The target is a bacterial transcriptional regulator of the Crp/Fnr family. Its binding site is a largely helical surface, where exposed hydrophobic side chains lie among polar ones, bordered by a patch of strands and loops.

Target sequence: MGHRQGGACPPPQSPRQTPEAAASSLVRRALGLCRTLRGWPGEVLDRLSGIAWVGRYERHEQIMADDPQRRDVLVVASGCVAVDHVDAAGQRFLLSMYGPGDITSLIRLLTDAPFRFGFHAREPSTVVHIPCDAMTAVLDAHPILWKDLCLLMLARTHQSILLQQQRSSGQVTQMVADSVVQLARARGQDGAALAGGGVQVSQTELAAMLSVSRQTINKVLQGLQRAGLLTVRYGRLEGVDLPRLSRLAQGHGDGP

The starting design was a 63-residue minibinder with two helices: MDESILEFIERTFREFAGDLVDLEEYRKGGEGPEDAREALYRARTNFEAGKRMLKRMRKARRR

The predicted pose of the binder on its target:
Amino acid sequence: MGHRQGGACPPPQSPRQTPEAAASSLVRRALGLCRTLRGWPGEVLDRLSGIAWVGRYERHEQIMADDPQRRDVLVVASGCVAVDHVDAAGQRFLLSMYGPGDITSLIRLLTDAPFRFGFHAREPSTVVHIPCDAMTAVLDAHPILWKDLCLLMLARTHQSILLQQQRSSGQVTQMVADSVVQLARARGQDGAALAGGGVQVSQTELAAMLSVSRQTINKVLQGLQRAGLLTVRYGRLEGVDLPRLSRLAQGHGDGP
Amino acid sequence: MDESILEFIERTFREFAGDLVDLEEYRKGGEGPEDAREALYRARTNFEAGKRMLKRMRKARRR
């Protein structure tokens, strides 16, 4: 039997592409599932459907690699698409997963710059590919629609910032708890002079001691107050629950 | 598109720029799980893509 030898002009598309007529109907349905796109004018969705193509992928199959010549926006029609980052040592880290109606791979819409994100199917998946240059041309003819992509990228940025701030606040929470416990022990020369185990320290002092911002200290202290572990007063902390703070400082407290 | 919406988007990107710098400086201290570092890289990448889209929208609207 014949094997593919030399010379042949490469096809521009994956060999698993669905025939154009069936692909157009599936593409239109997938765009209709996508919250970011479904409210767009019908003529825009029709234009995108005419330029998009459908890829079908098996579990673990690479959908798109960090390849400057393959720049597609991806809309998931079925299955699950994972995004990973490959560091300089070749180590892969799972960053995100996308299901039906989700859109991704937008980071290369306006740039040829290389990046180290990869995409693969976590299960059998059907994915709509919209070439970035073609999508950009459609959006430039309908500039208001860029707003919806800006808002999506803003929302994804915000979600990441919030997650990282929670992790930073949690780590700082252990540090603050430890500092309060140590200050209470160091200044507990007379517990009767301190109402309910109060600790004299300002938020500015805690921020300096721990090399973090006052805003971060305030967030942590408000969280501790809501949990009933202390009460924040000007220049001091009152009602300090030393046993619970000691457990929190050691990482034994519940939940973030 | 309403000018107040554009102003909201621009202000919010400026606010997030500061938050990202603060988080990136904190992580340079060598702490945190590896998935947190990669999530922050992704956050920066999404942020920059959004800024390019905003710039592109403004250029296209001037026509």
């Amino acid at each position: 039997m014949g094997h593919r030898q030399g010379g042949a002009c490469p096809p521009p598309q994956s060999p698993r592409q669905t025939p154009e007529a069936a692909a157009s109907s599936l593409v239109r349905r997938a765009l209709g599932l996508c919250r970011t796109l479904r409210g767009w004018p019908g003529e825009v969705l029709d234009r995108l459907s005419g330029i998009a193509w459908v890829g079908r992928y098996e579990r673990h199959e690479q959908i798109m690699a960090d390849d400057p010549q393959r720049r597609d926006v991806l809309v998931v029609a079925s299955g699950c698409v994972a995004v990973d980052h490959v560091d300089a040592a070749g180590q892969r880290f799972l960053l995100s997963m996308y299901g039906p109606g989700d859109i991704t791979s937008l980071i290369r819409l306006l740039t040829d710059a290389p990046f180290r994100f990869g995409f693969h199917a976590r299960e059998p998946s059907t994915v709509v590919h919209i070439p970035c240059d073609a999508m950009t041309a459609v959006l430039d003819a309908h500039p208001i629609l860029w707003k919806d992509l800006c808002l999506l990228m803003l929302a994804r940025t915000h979600q990441s910032i919030l997650l990282q701030q929670q992790r930073s606040s949690g780590q700082v929470t252990q540090m603050v708890a430890d500092s309060v416990v140590q200050l209470a022990r160091a200044r507990g020369q007379d517990g009767a002079a301190l109402a309910g185990g109060g600790v004299q320290v300002s938020q500015t002092e805690l921020a300096a001691m721990l090399s973090v911002s006052r805003q971060t200290i305030n967030k942590v202290l408000q969280g501790l107050q809501r949990a009933g572990l202390l009460t924040v007063r000007y220049g001091r902390l009152e009602g300090v629950d030393l046993p619970r703070l000691s457990r929190l400082a050691q990482g034994h407290g519940d939940g973030p | 598109m309403d000018e107040s919406i554009l102003e909201f988007i621009e202000r919010t990107f400026r606010e997030f720029a500061g938050d990202l710098v603060d988080l990136e400086e904190y992580r340079k201290g060598g702490e945190g799980p590896e998935d947190a570092r990669e999530a922050l890289y992704r956050a920066r990448t999404n942020f920059e893509a959004g800024k390019r889209m905003l710039k592109r929208m403004r250029k296209a609207r001037r026509r």

The binder's first helix lay along target L151, L154 and I161, while its second ran from target F93, L95 and F117 toward M153 and W146. All structures here, and all judgments of stronger, weaker or unchanged binding, were computed rather than measured. Each round altered the best design so far, called the reference.

## Round 1: F13I+F16L+F47N+M57Q

F13I+F16L+F47N+M57Q was predicted to hurt binding badly, and the variant could not be placed reliably. Binder F13 and F16 had covered target L154, F47 had met T157, and M57 had rested against W146 and K147. Smaller or more polar replacements probably stripped away too much hydrophobic packing.

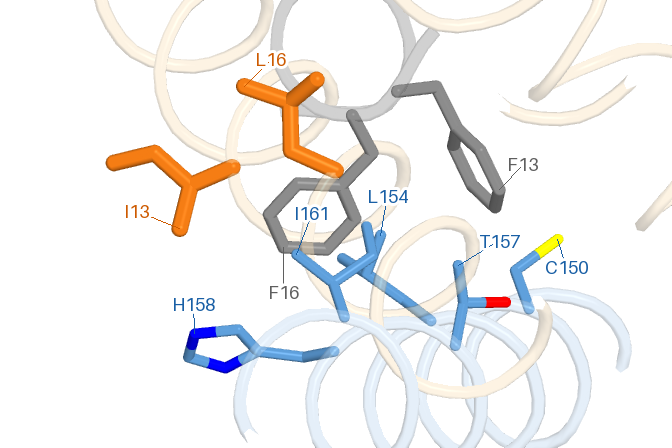
F16L and F13I laid onto the earlier pose, with old side chains gray, new ones orange, and target residues, including L154, H158 and I161, blue. Dashes in these pictures mark polar contacts in a single prediction; some don't hold up in repeat predictions, and the text doesn't count them.

## Round 2: A39I+A43G

With A39I+A43G in place, the binder was predicted to underperform the reference. The larger I39 reached target S160, L163 and Q164, while position 43 still only grazed the surface. Glycine may have destabilized the second helix, and binder M57 also lost contact with target W146.

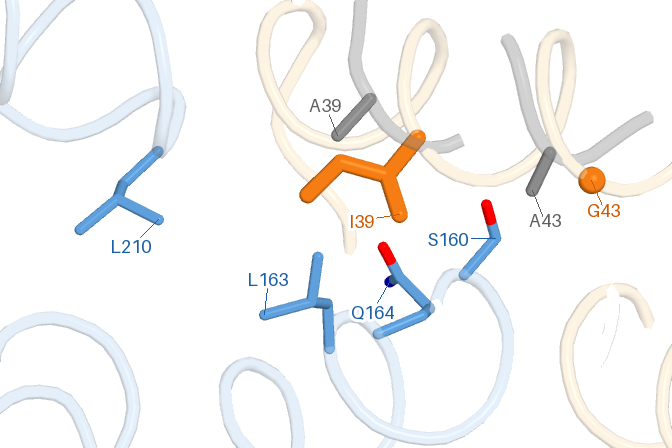
A39I and A43G beside target S160, L163 and Q164.

## Round 3: Y26M+E31S+M53E+R61I

The Y26M+E31S+M53E+R61I variant was dropped, with far weaker predicted binding and no dependable pose. Binder M53 had nestled among target L106, W146, L149 and M153. Burying a charge in such oily surroundings is costly, which makes M53E the likeliest suspect, though it was not tested alone.

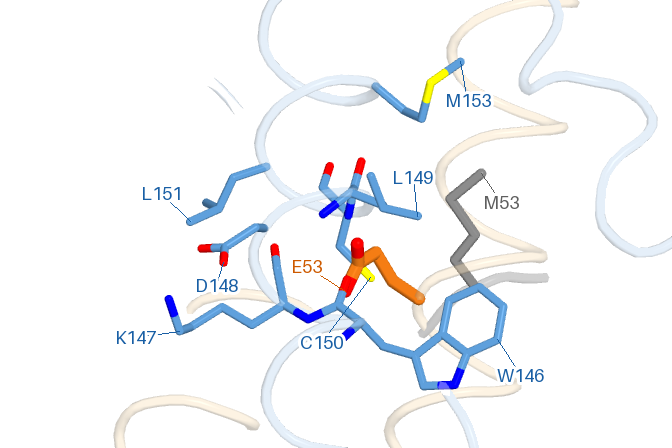
M53E laid onto the earlier pose near target W146, L149 and M153.

## Round 4: F16Y+G18A+R42F+A49T

F16Y+G18A+R42F+A49T seemed to help modelled binding, and this variant became the reference. Binder Y16 kept the old ring's packing and added a hydrogen bond to target H158. At position 42, arginine's hydrogen bonds to target S96 and Y98 gave way to a phenyl ring against V83, L95, I107 and F117, plausibly a better match for that hydrophobic patch. Binder T49 picked up target M153, while A18 made no lasting contact. The gain belongs to the set as a whole.

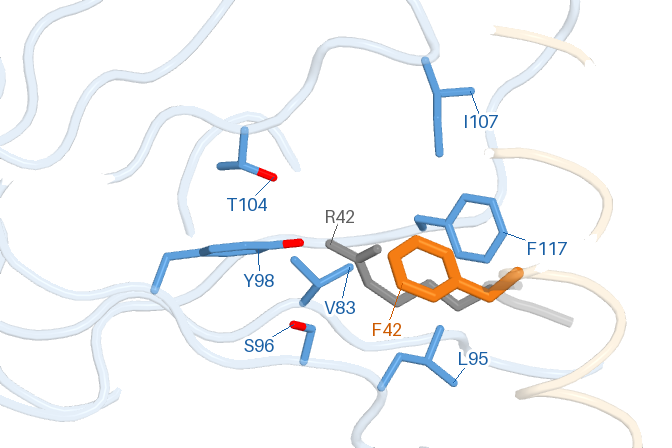
R42F among target V83, L95, S96, Y98, I107 and F117.

## Round 5: L23Y+D35M+A43V+R52V

With L23Y+D35M+A43V+R52V in place, predicted binding fell far below the reference. Binder Y23 gained a hydrogen bond to the backbone of target Q164, and the valines met S160 and L110. However, replacing binder D35 removed a salt bridge with target R167, and F13 and Y16 lost some packing. Those losses may have outweighed the additions.

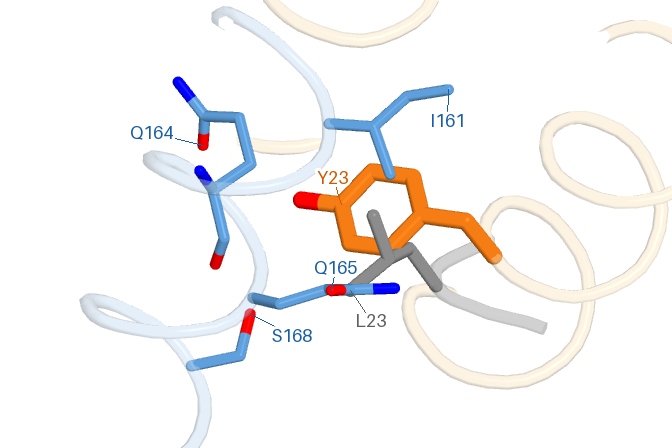
L23Y beside target I161, Q164 and Q165.

## Round 6: Y26E+E34G

The Y26E+E34G variant brought no real gain or loss in predicted binding, so the reference stayed. Binder position 26 largely let go of target S168, as position 34 did of F93. Either those contacts mattered little, or removing binder E34 from beside the similarly charged target D87 compensated.

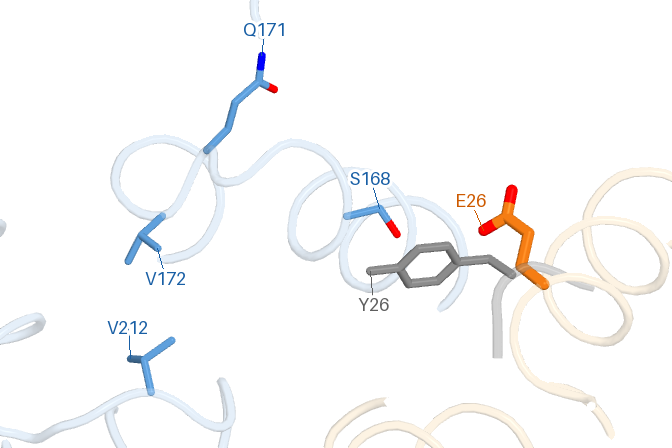
Y26E near target S168, Q171 and V172.

## Round 7: Y16W+R52M

Y16W+R52M was predicted to weaken binding sharply. Although binder M52 settled against target L110, W16 lost both the hydrogen bond to H158 and the contact with T157. Tryptophan is bulkier than tyrosine and lacks its hydroxyl, so it may have fitted this spot poorly.

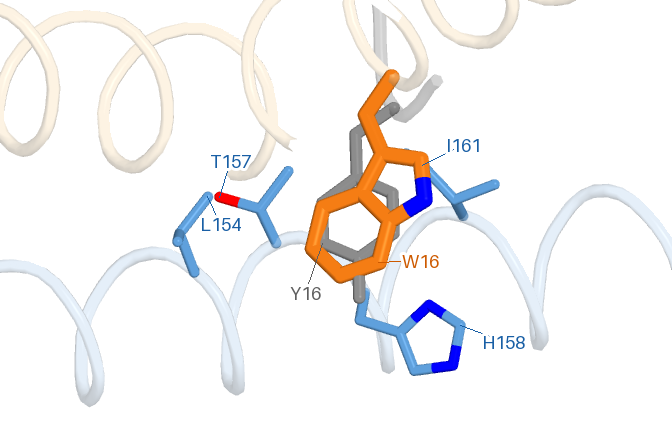
Y16W against target L154, T157, H158 and I161.

## Round 8: E38Y+L40A+Y41H+L54A

With E38Y+L40A+Y41H+L54A in place, the binder trailed the reference by a wide computed margin. Binder Y38 still touched target H85 and F93 but lacked glutamate's hydrogen bond to H85. The short A40 no longer reached target Q164, and H41 only brushed F117. Together, these changes probably loosened the start of the second helix from the target.

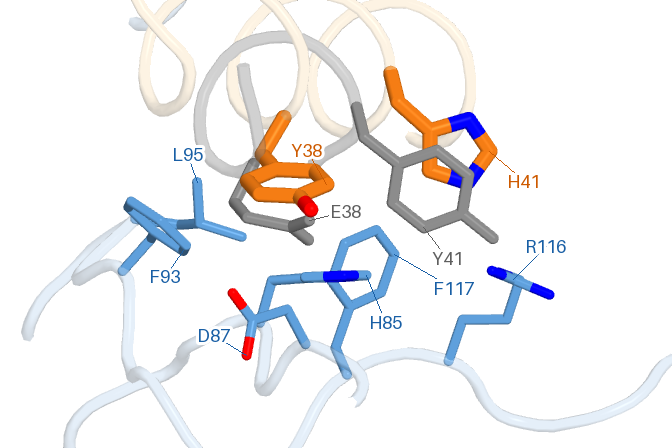
E38Y and Y41H near target H85, F93 and F117.

## Round 9: L23N+G32D+T49N+R61K

The L23N+G32D+T49N+R61K variant was discarded, as it was predicted to bind far worse and had no convincing placement. Binder L23 had leaned on target I161, Q164 and Q165, and T49 on I107 and M153. Asparagine's polar amide was probably a poor substitute beside the hydrophobic members of those groups.

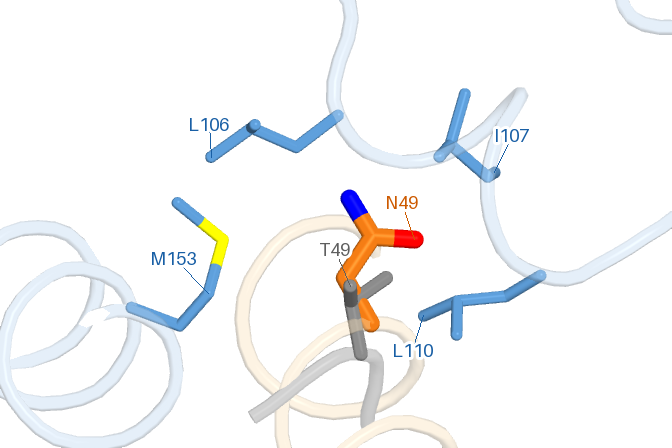
T49N near target L106, I107, L110 and M153.

## Round 10: P33A+F47Y

P33A+F47Y seemed to hurt modelled binding. Binder Y47 kept the packing and backbone hydrogen bond with target T157, and A33 lost only a glancing touch on R167. The contacts do not explain the decline.

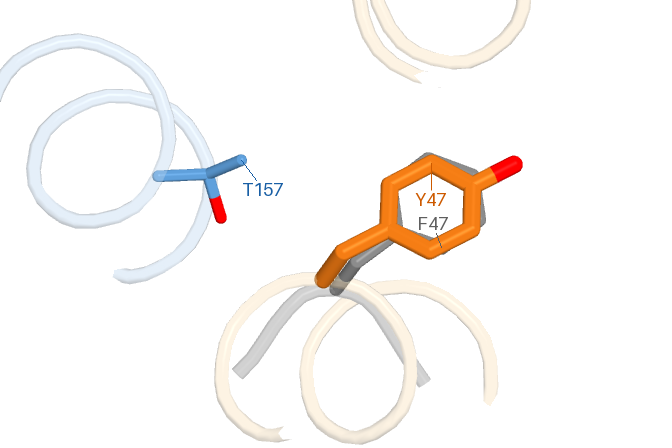
F47Y beside target T157.

## Round 11: F42H+L54F

With F42H+L54F in place, the binder was predicted to roughly match the reference, which was retained. Binder H42 held on to target L95 and F117 but lost V83 and I107, while F54 made fuller contact with C150. A loss at one position may have offset a gain at the other.

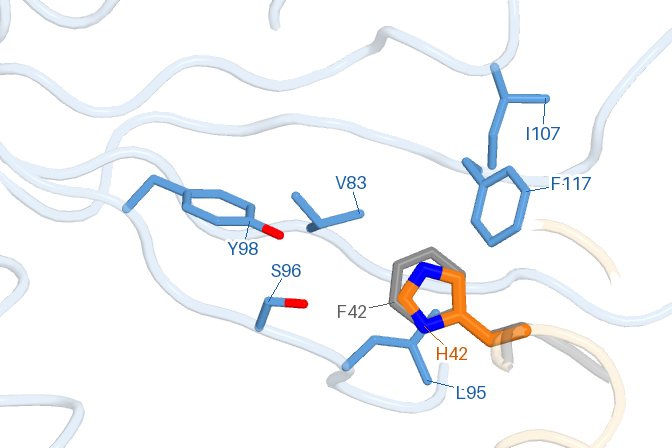
F42H among target V83, L95, I107 and F117.

## Round 12: Y26G+T45A

The Y26G+T45A variant came out about even in computed binding and was not carried forward. Binder G26 gave up target S168, again suggesting a dispensable contact. Binder A45 lost target F117 but still reached I107, which may have been enough.

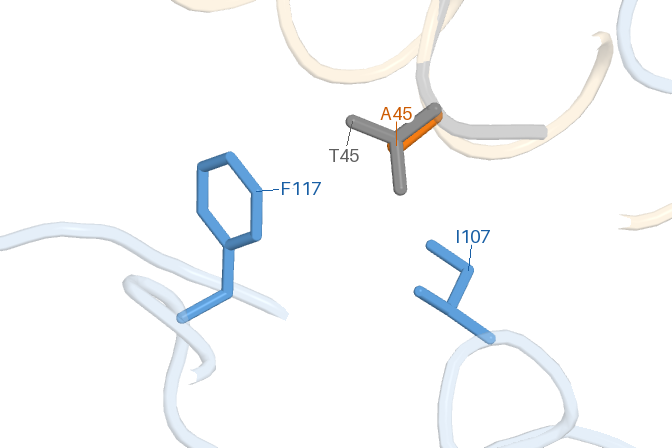
T45A beside target I107 and F117.

## Round 13: Y16H+L23P+P33V+F42L

Y16H+L23P+P33V+F42L was predicted to damage binding severely, and the pose shifted. Binder H16 left target L154 and H158 and hydrogen-bonded to Q165, P23 lost its hold on the target, and L42 missed V83 and I107. Proline interrupts helical hydrogen bonding, so it may have distorted the first helix.

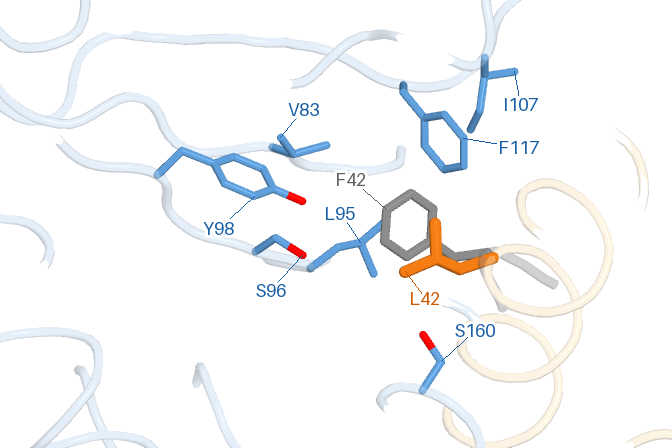
F42L among target V83, L95, I107 and F117.

## Round 14: M1F+Y26Q

With M1F+Y26Q in place, modelled binding appeared level with the reference, and neither change was kept. Binder F1 lay against target I144 and K147 just as methionine had, while Q26 traded packing against S168 for a hydrogen bond. Both positions seemed tolerant.

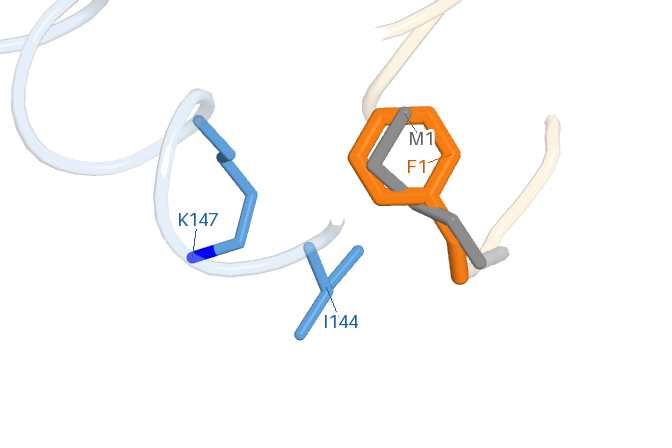
M1F beside target I144 and K147.

## Round 15: F42Y+G50M

The F42Y+G50M variant was rejected for much weaker predicted binding. Binder Y42 lost target V83 and L95, perhaps because its hydroxyl was hard to accommodate. Binder M50 reached target C150, M153 and L154, but F13 lost C150 and F47 lost its backbone hydrogen bond with T157. The long methionine may have wedged the surfaces apart.

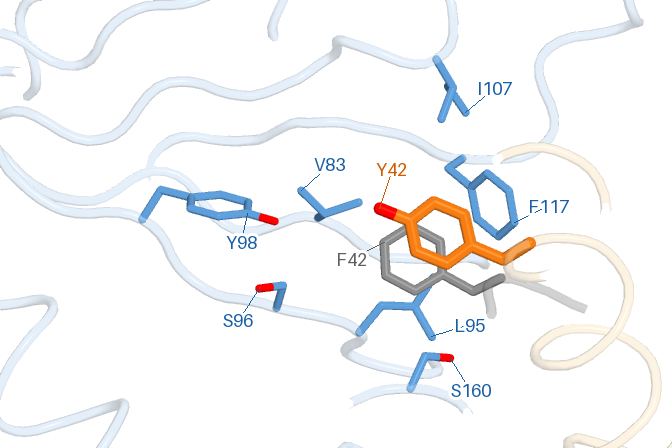
F42Y among target V83, L95, I107 and F117.

## Round 16: L20K+N46M

L20K+N46M seemed to hurt computed binding greatly, leaving no trustworthy pose. Binder L20 had touched target I161, and N46 had touched M153. Lysine may have put a charge against a hydrophobic surface, or methionine may have crowded its neighbours, but without a pose both are guesses.

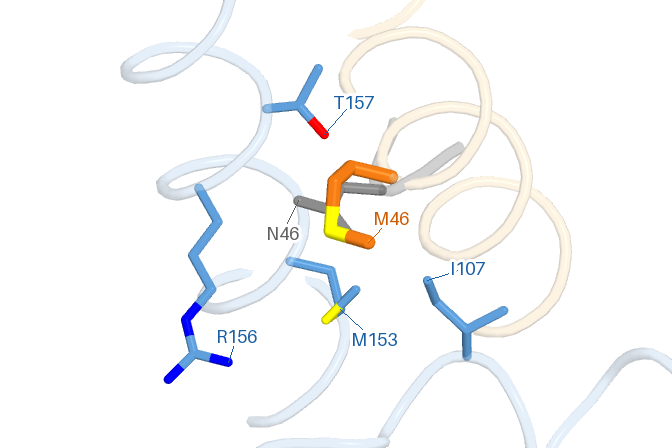
N46M near target I107, M153, R156 and T157.

## Round 17: A39I+G50A

With A39I+G50A in place, the binder was predicted to outbind the reference, and it took over that role. Binder I39 rested against target Q164, and A50 met C150 and L154, where glycine had hardly reached the surface. A methyl group plausibly filled a gap too tight for methionine. Neither change was isolated, though, and A39I had also appeared in the weaker variant of round 2.

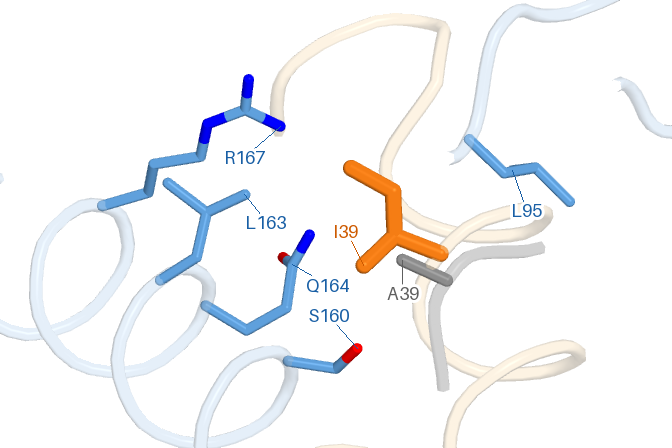
A39I near target S160, L163 and Q164.

## What this target wants

The best design overall carried F16Y+G18A+R42F+A49T from round 4 and A39I+G50A from round 17. It was predicted to bind better than the start, with a confidently modelled interface.

Final sequence: MDESILEFIERTFREYAADLVDLEEYRKGGEGPEDAREILYFARTNFETAKRMLKRMRKARRR

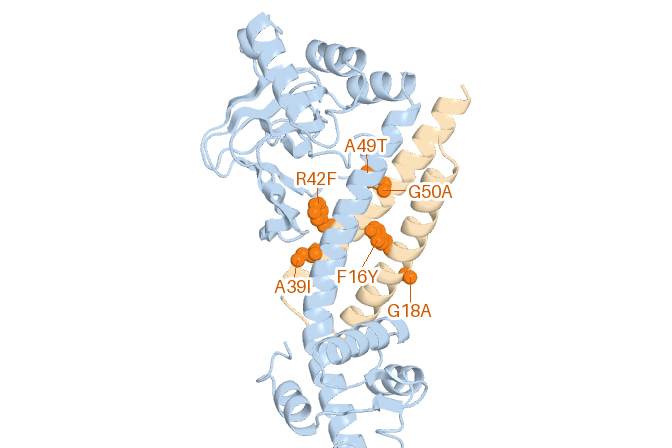
The final complex, with the target pale blue, the binder pale orange, and side chains that differ from the start as orange spheres.

Because changes always came in groups, preferences at single positions are inferences. On the binder's first helix, the predictions favor a hydrophobic stripe of F13, Y16, L20 and L23 along target L154 and I161, with the tyrosine also hydrogen-bonding to H158.

On the second helix, they favor phenylalanine at 42 against target L95, I107 and F117, and at 47 against L154 and T157. A small alanine at binder 50 appears to suit the tight space by target C150, and flexible methionines at 53 and 57 the surface around W146. Binder D35 looks worth keeping as an acidic partner for target R167, as do E38, L40 and Y41 nearby. Binder positions 1, 26, 34 and 45 seem more forgiving.

The predictions argue against charges or small polar groups at binder 20, 23 and 53, extra bulk at 16 and 50, tyrosine or leucine at 42, and helix breakers at 23 and 43. They favor close, modest additions that leave the main hydrophobic contacts in place.